# Substitutions in an antibody Fv modelled against a STAS domain

Target, a STAS domain-containing protein from a Verrucomicrobiota bacterium: MKRAAQLRISEKIEGQDRILSFHGSADILSMPSVQALLSRYSREEIRLLLVDLSETEFINSPVWAVITLYARKQRDQSRVAIIGMSERIKGSFEMMGLQKELLTFPDIETARRELLQ

Starting Fv: VH: EVQLQESGPSLVKPSQTLSLTCSVTGDSITSDDGSWIRKFPGNKLEYMGYIDYKGGTNYHPSLKSRISITRDTSKNQYYLQLNSVTTEDTATYYCARWGLGYWGQGTSVTVSS VL: DIVLTQSPATLSVTPGDSVSLSCRASQSVDLKLHWYQQKSHESPRLLIKYAYILNSGIPSRFSGSGSGTDFTLSINSVETEDFGMYFCQQSNELPYTFGGGTKLEIK

The target site comprised helical residues (Arg75, Gln99–Glu101, Glu109, Arg113–Leu115), strand residue Arg79, and loop residues Leu102, Leu103, Phe105 and Gln117. The heavy chain (HC) and light chain (LC) are each numbered sequentially. All structures and binding effects were model predictions, and experiments might show otherwise.

Each design modified the incumbent, the best sequence up to that point. Substitutions were carried forward only where stated.

## The light-chain contacts and the CDR-H1 edge

Carrying LC D30W, design 1 was predicted to bind more weakly than the starting Fv. Asp30 in CDR-L1 had rested against target Gln99. The tryptophan variant could not be placed reliably, perhaps because a bulky ring suited this polar spot poorly.

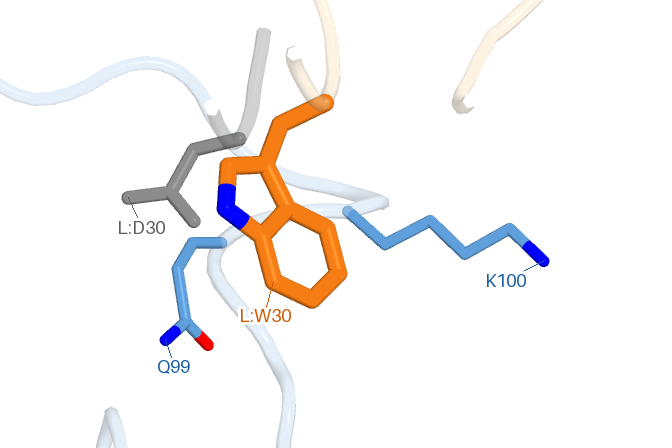
LC D30W beside target Gln99 and Lys100, with the old side chain gray, the new one orange and target residues blue. Here and below, any dashes link polar atoms that lie close in one sampled model; the description keeps to bonds found in a majority of the models.

With LC K49Q, design 2 gave a predicted loss of binding. Framework Lys49 had hydrogen-bonded to the backbone of target Glu114, despite lying near the like charge of Arg79. Glutamine removed that charge but left the binding mode uncertain, suggesting that the lysine's bond outweighed any repulsion.

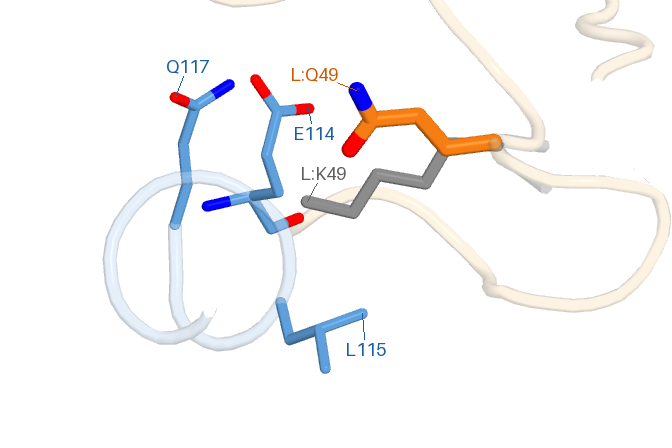
LC K49Q, overlaid on the earlier pose, with target Glu114, Leu115 and Gln117.

Under HC S31F, LC Y52K and LC N55G, computed affinity fell in design 3. HC Ser31 and LC Asn55 had only grazed target Arg113 and Gln117, respectively, while LC Tyr52 lay against Arg75. Lysine might have repelled that arginine, but no dependable structure emerged and the effects were inseparable.

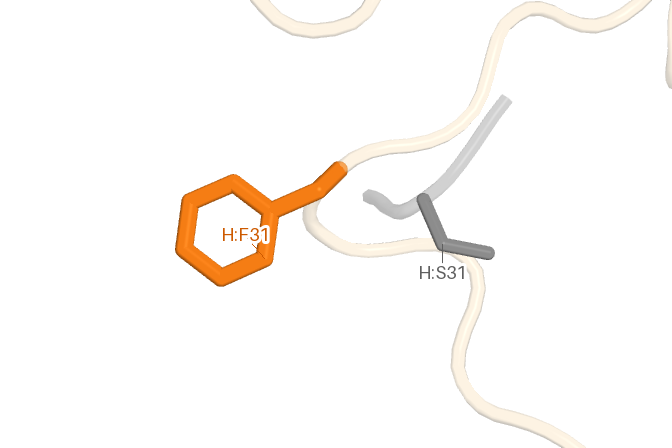
HC S31F, overlaid on the earlier pose, with no target residue near enough to draw.

Carrying HC S31Y alone, design 4 was probably a weaker binder than the incumbent. Its placement was unresolved, and the serine's marginal contact with target Arg113 did not explain the loss.

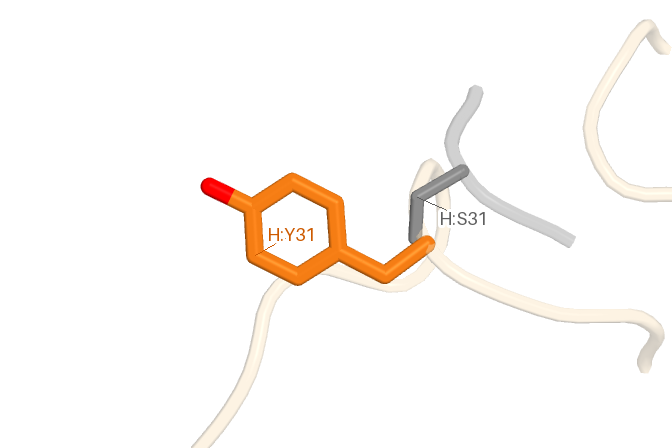
HC S31Y, with no target residue near enough to draw.

With LC K49H in design 5, the expected result was poorer binding. The model settled on no arrangement. Histidine, like glutamine, is shorter than lysine and mostly neutral, so both may have served the backbone carbonyl of target Glu114 less well.

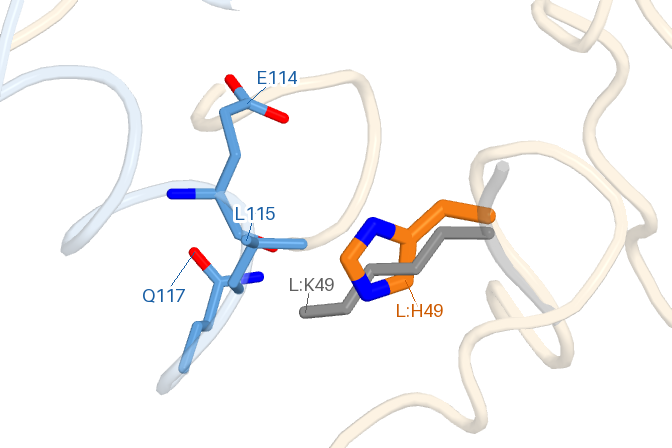
LC K49H, overlaid on the earlier pose, with target Glu114, Leu115 and Gln117.

Under HC S31D and LC L31E, predicted affinity declined in design 6. Leu31 in CDR-L1 had nestled against target Lys100, Glu101, Leu102 and Leu103, whereas HC Ser31 was peripheral. A carboxylate would plausibly fit that partly nonpolar patch badly, though the pairing and an uncertain structure prevented attribution.

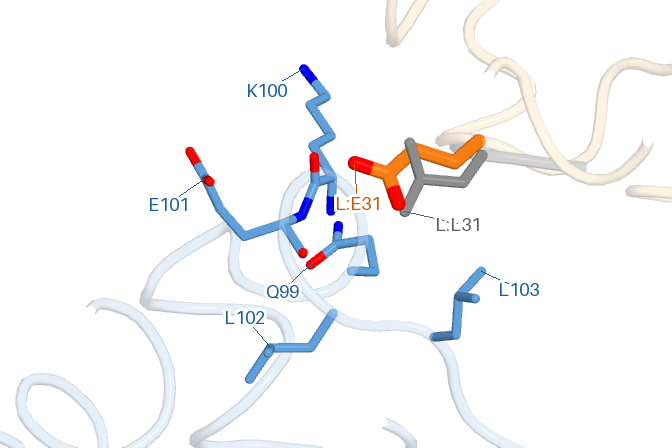
LC L31E, overlaid on the earlier pose, with target Gln99 through Leu103.

Carrying HC G101H, LC D30E and LC I53T, design 7 was modelled as weaker than the incumbent. HC Gly101 had made no persistent contact, while LC Asp30 and Ile53 had leaned on target Gln99 and Arg79, respectively. The new contacts could not be established, nor the responsible substitution.

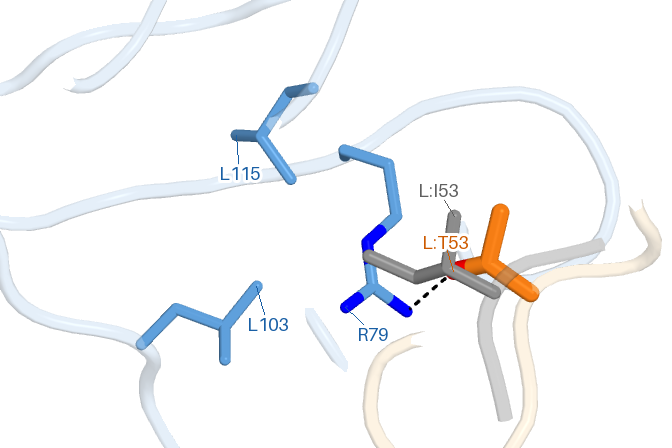
LC I53T with target Arg79, Leu103 and Leu115.

## CDR-H3 and the light-chain rim

With HC G99S, design 8 gave a predicted improvement in binding and became the incumbent. Gly99 in CDR-H3 had scarcely reached target Glu114, whereas serine hydrogen-bonded to it. A small hydroxyl donor suits a carboxylate, and apparently compensated for losing the salt bridge between HC Asp32 and target Arg113.

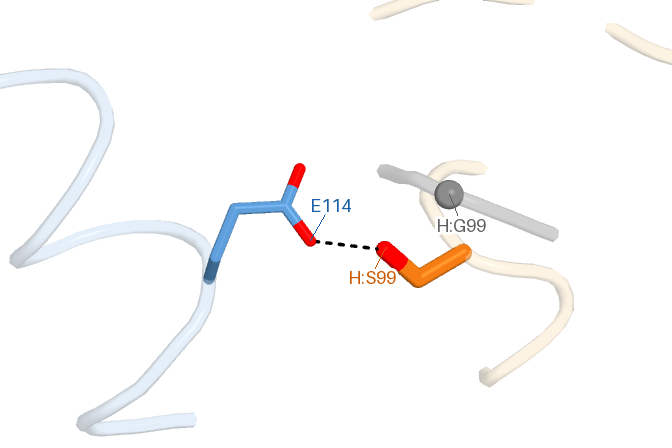
HC G99S with target Glu114.

Under LC L31Q, computed affinity dropped sharply in design 9. Leucine's packing along target Lys100–Leu103 gave way to an uncertain binding mode. Because glutamine is uncharged and similar in size, this single substitution suggested a need for hydrophobic character.

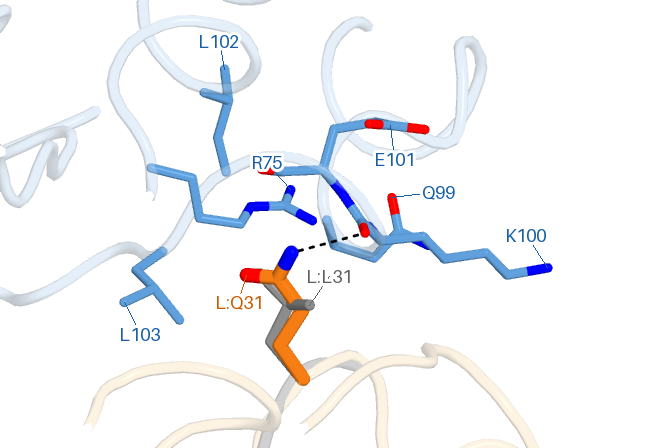
LC L31Q with target Arg75 and Gln99 through Leu103.

Carrying LC S28G and LC S56A, design 10 was probably far weaker than the incumbent. These serines had merely brushed target Lys100 and Gln117, respectively. The variant lacked a reliable placement, and such faint contacts did not account for the size of the loss.

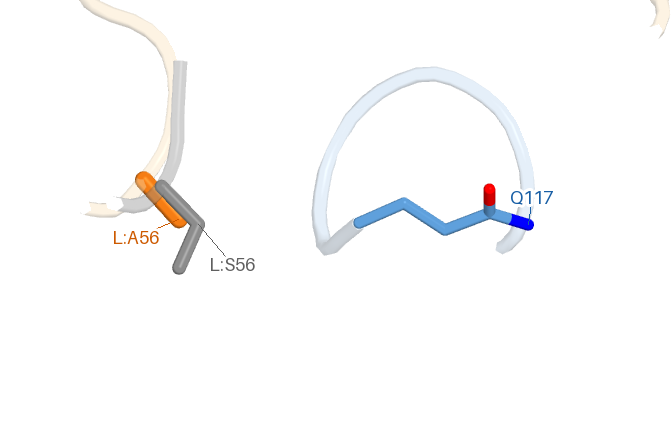
LC S56A with target Gln117.

With LC S28A alone, design 11 showed a large predicted loss of binding. Its orientation was again unclear. Both replacements of Ser28 removed a hydroxyl that might have supported CDR-L1, since the light touch on target Lys100 explained little.

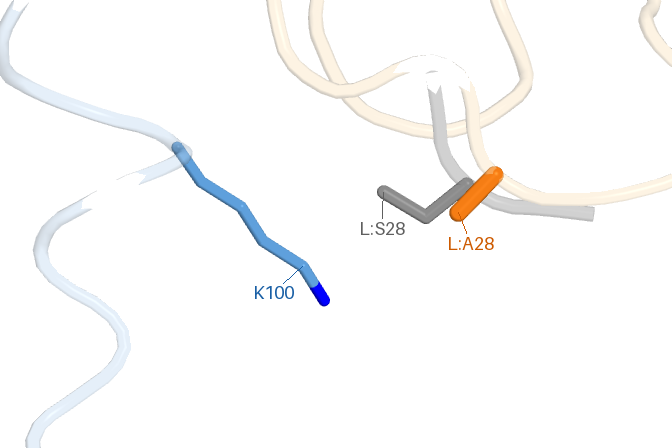
LC S28A with target Lys100.

Under HC L100N, predicted affinity rose, and design 12 became the incumbent. Neither residue at this CDR-H3 position held a lasting target contact, but HC Tyr53 newly packed against target Arg113. The benefit was therefore probably indirect, perhaps through a shift in the heavy-chain loops.

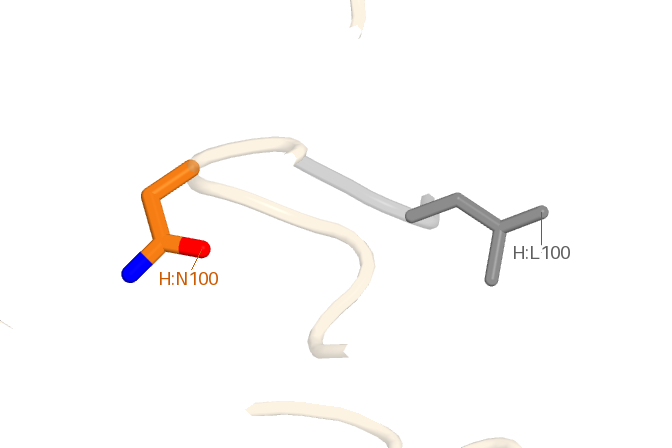
HC L100N, with the old binder overlaid on the new pose and no target residue near enough to draw.

## Around CDR-L2

Carrying LC L54R and LC N92Q, design 13 was predicted to bind more strongly and replaced the incumbent. Arg54 kept the backbone hydrogen bond that Leu54 had made to target Arg79, and position 92 in CDR-L3 had no stable contact before or after. The contacts left the gain unexplained.

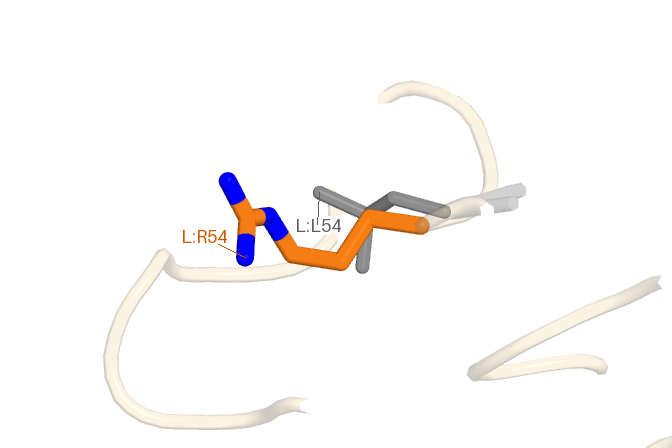
LC L54R, with no target residue near enough to draw.

With LC L31K and LC Y50M, the expected result for design 14 was a severe loss of binding. Besides Leu31, the pair removed Tyr50, which had packed against target Leu103, Phe105 and Glu114 and hydrogen-bonded to the last. Methionine lacks both ring and hydroxyl, and lysine put charge into the leucine's patch. Either could have mattered, and no trustworthy complex was obtained.

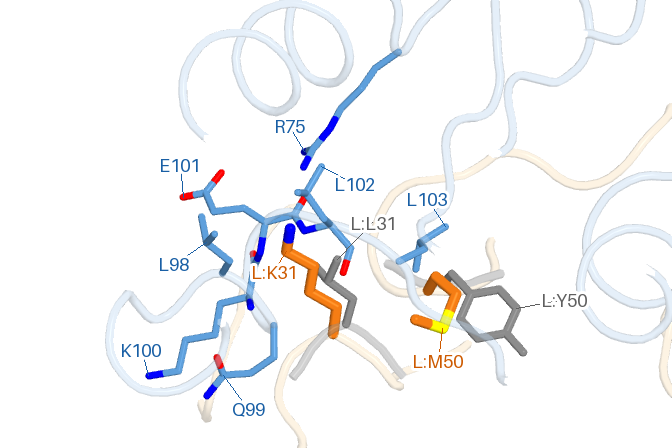
LC Y50M and L31K, overlaid on the earlier pose, with target Arg75 and Leu98 through Leu103.

Under LC I53T alone, computed affinity held about steady, so design 15 was not retained. Isoleucine's packing against target Arg79, Leu103 and Leu115 was exchanged for a threonine hydrogen bond to Arg79, against which LC Tyr52 now also rested. Meanwhile, LC Tyr50 left target Phe105, HC Asp32 and Ser99 left Arg113, and HC Asp33 approached the like-charged Glu114. Gains and losses apparently cancelled.

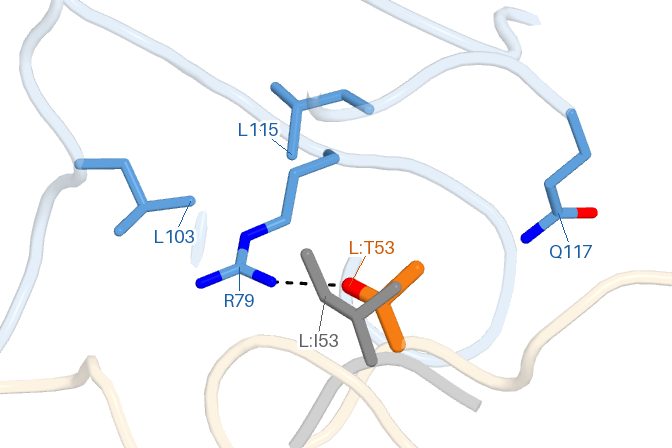
LC I53T with target Arg79, Leu103, Leu115 and Gln117.

## CDR-H1 and the polar periphery

Carrying HC S31K, HC D32N and HC D52S, design 16 was probably a stronger binder and became the incumbent. Asp32 had packed against target Arg113, whereas Asn32 hydrogen-bonded to Gln117. Lys31 skimmed both, position 52 remained without a steady contact, and HC Ser99 lost its packing on Arg113. The new bond, or reduced negative charge facing an acidic helix, may have helped, but no substitution was isolated.

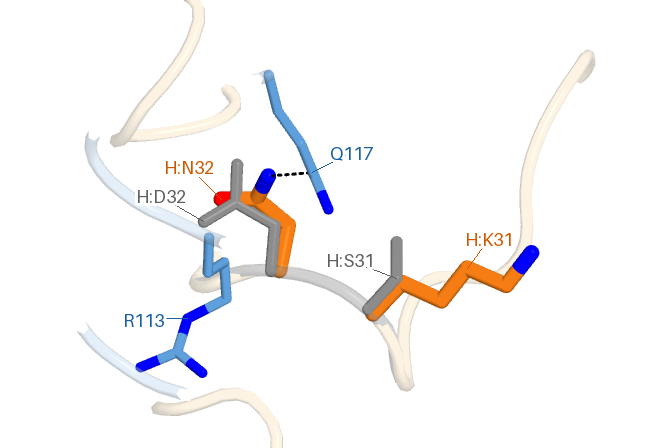
HC D32N and S31K with target Arg113 and Gln117.

With HC N100G, LC D30N and LC Y52D, design 17 gave a large predicted loss of binding. HC position 100 still grazed target Gln117, and LC position 30 still met Gln99. LC Asp52 abandoned the tyrosine's contact with target Arg75 for packing, a salt bridge and a backbone hydrogen bond with Arg79. LC Lys49 moved away from Arg79 and bonded to the Leu115 backbone. However, the bonds from HC Asn32 to Gln117 and LC Arg54 to Arg79 disappeared, suggesting that the rearrangement cost more than it supplied.

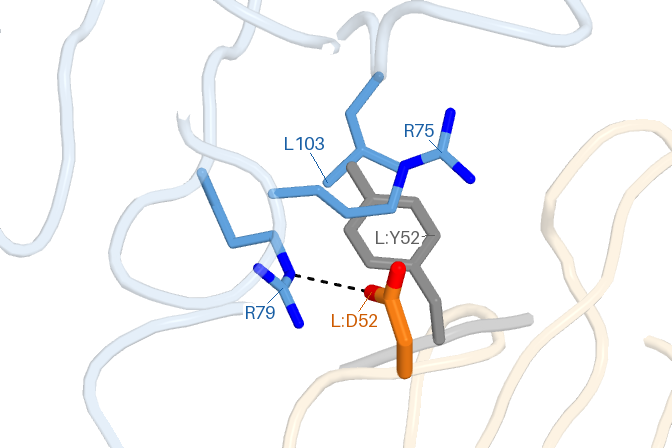
LC Y52D with target Arg75, Arg79 and Leu103.

Under HC D33G and LC D30E, predicted affinity decreased in design 18. Glycine removed an apparent repulsion between HC Asp33 and target Glu114, while LC Glu30 preserved the contact with Gln99. The contacts did not explain the decline, although added loop flexibility or the longer acid might have contributed.

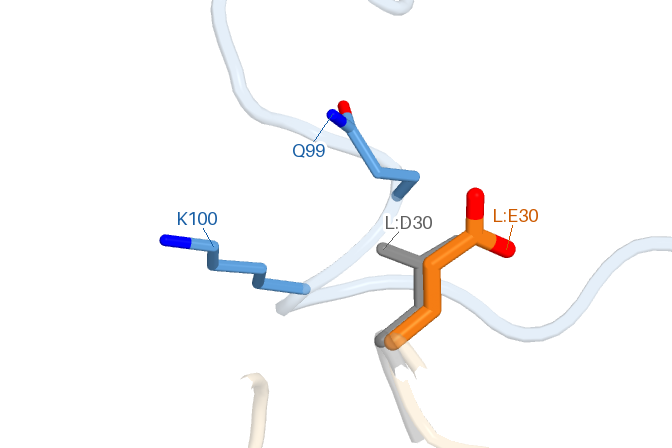
LC D30E with target Gln99 and Lys100.

## The assembled interface

Design 16 was the best overall, with a confidently modelled interface and far better predicted binding than the starting Fv. It combined HC S31K, D32N, D52S, G99S and L100N with LC L54R and N92Q.

Final Fv: VH: EVQLQESGPSLVKPSQTLSLTCSVTGDSITKNDGSWIRKFPGNKLEYMGYISYKGGTNYHPSLKSRISITRDTSKNQYYLQLNSVTTEDTATYYCARWSNGYWGQGTSVTVSS VL: DIVLTQSPATLSVTPGDSVSLSCRASQSVDLKLHWYQQKSHESPRLLIKYAYIRNSGIPSRFSGSGSGTDFTLSINSVETEDFGMYFCQQSQELPYTFGGGTKLEIK

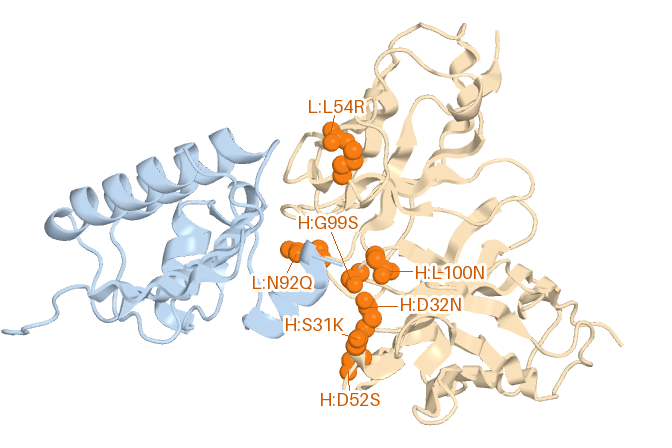
The whole final complex, with the target pale blue, the binder pale orange and side chains differing from the start as orange spheres.

The predictions favored a hydrophobic side chain at LC 31 against target Lys100–Leu103, and lysine at LC 49 to reach the Glu114 backbone. The best design also kept LC Tyr50 on target Leu103, Phe105 and Glu114, and LC Tyr52 on Arg75, although neither was varied alone. LC 53 accepted isoleucine or threonine beside Arg79.

On the heavy chain, the predictions favored small polar residues at 99 and 100, although in the final model Trp98 rather than Ser99 hydrogen-bonded to target Glu114. HC Asn32 bonded to target Gln117, and HC Tyr53 covered Glu109 and Arg113.

The predictions argued against polar residues at LC 31, bulky aromatics at LC 30 or HC 31, and removal of the LC Ser28 hydroxyl. They also cautioned against judging by charge pairs alone, since designs that relieved an apparent repulsion or added a salt bridge could still lose modelled affinity.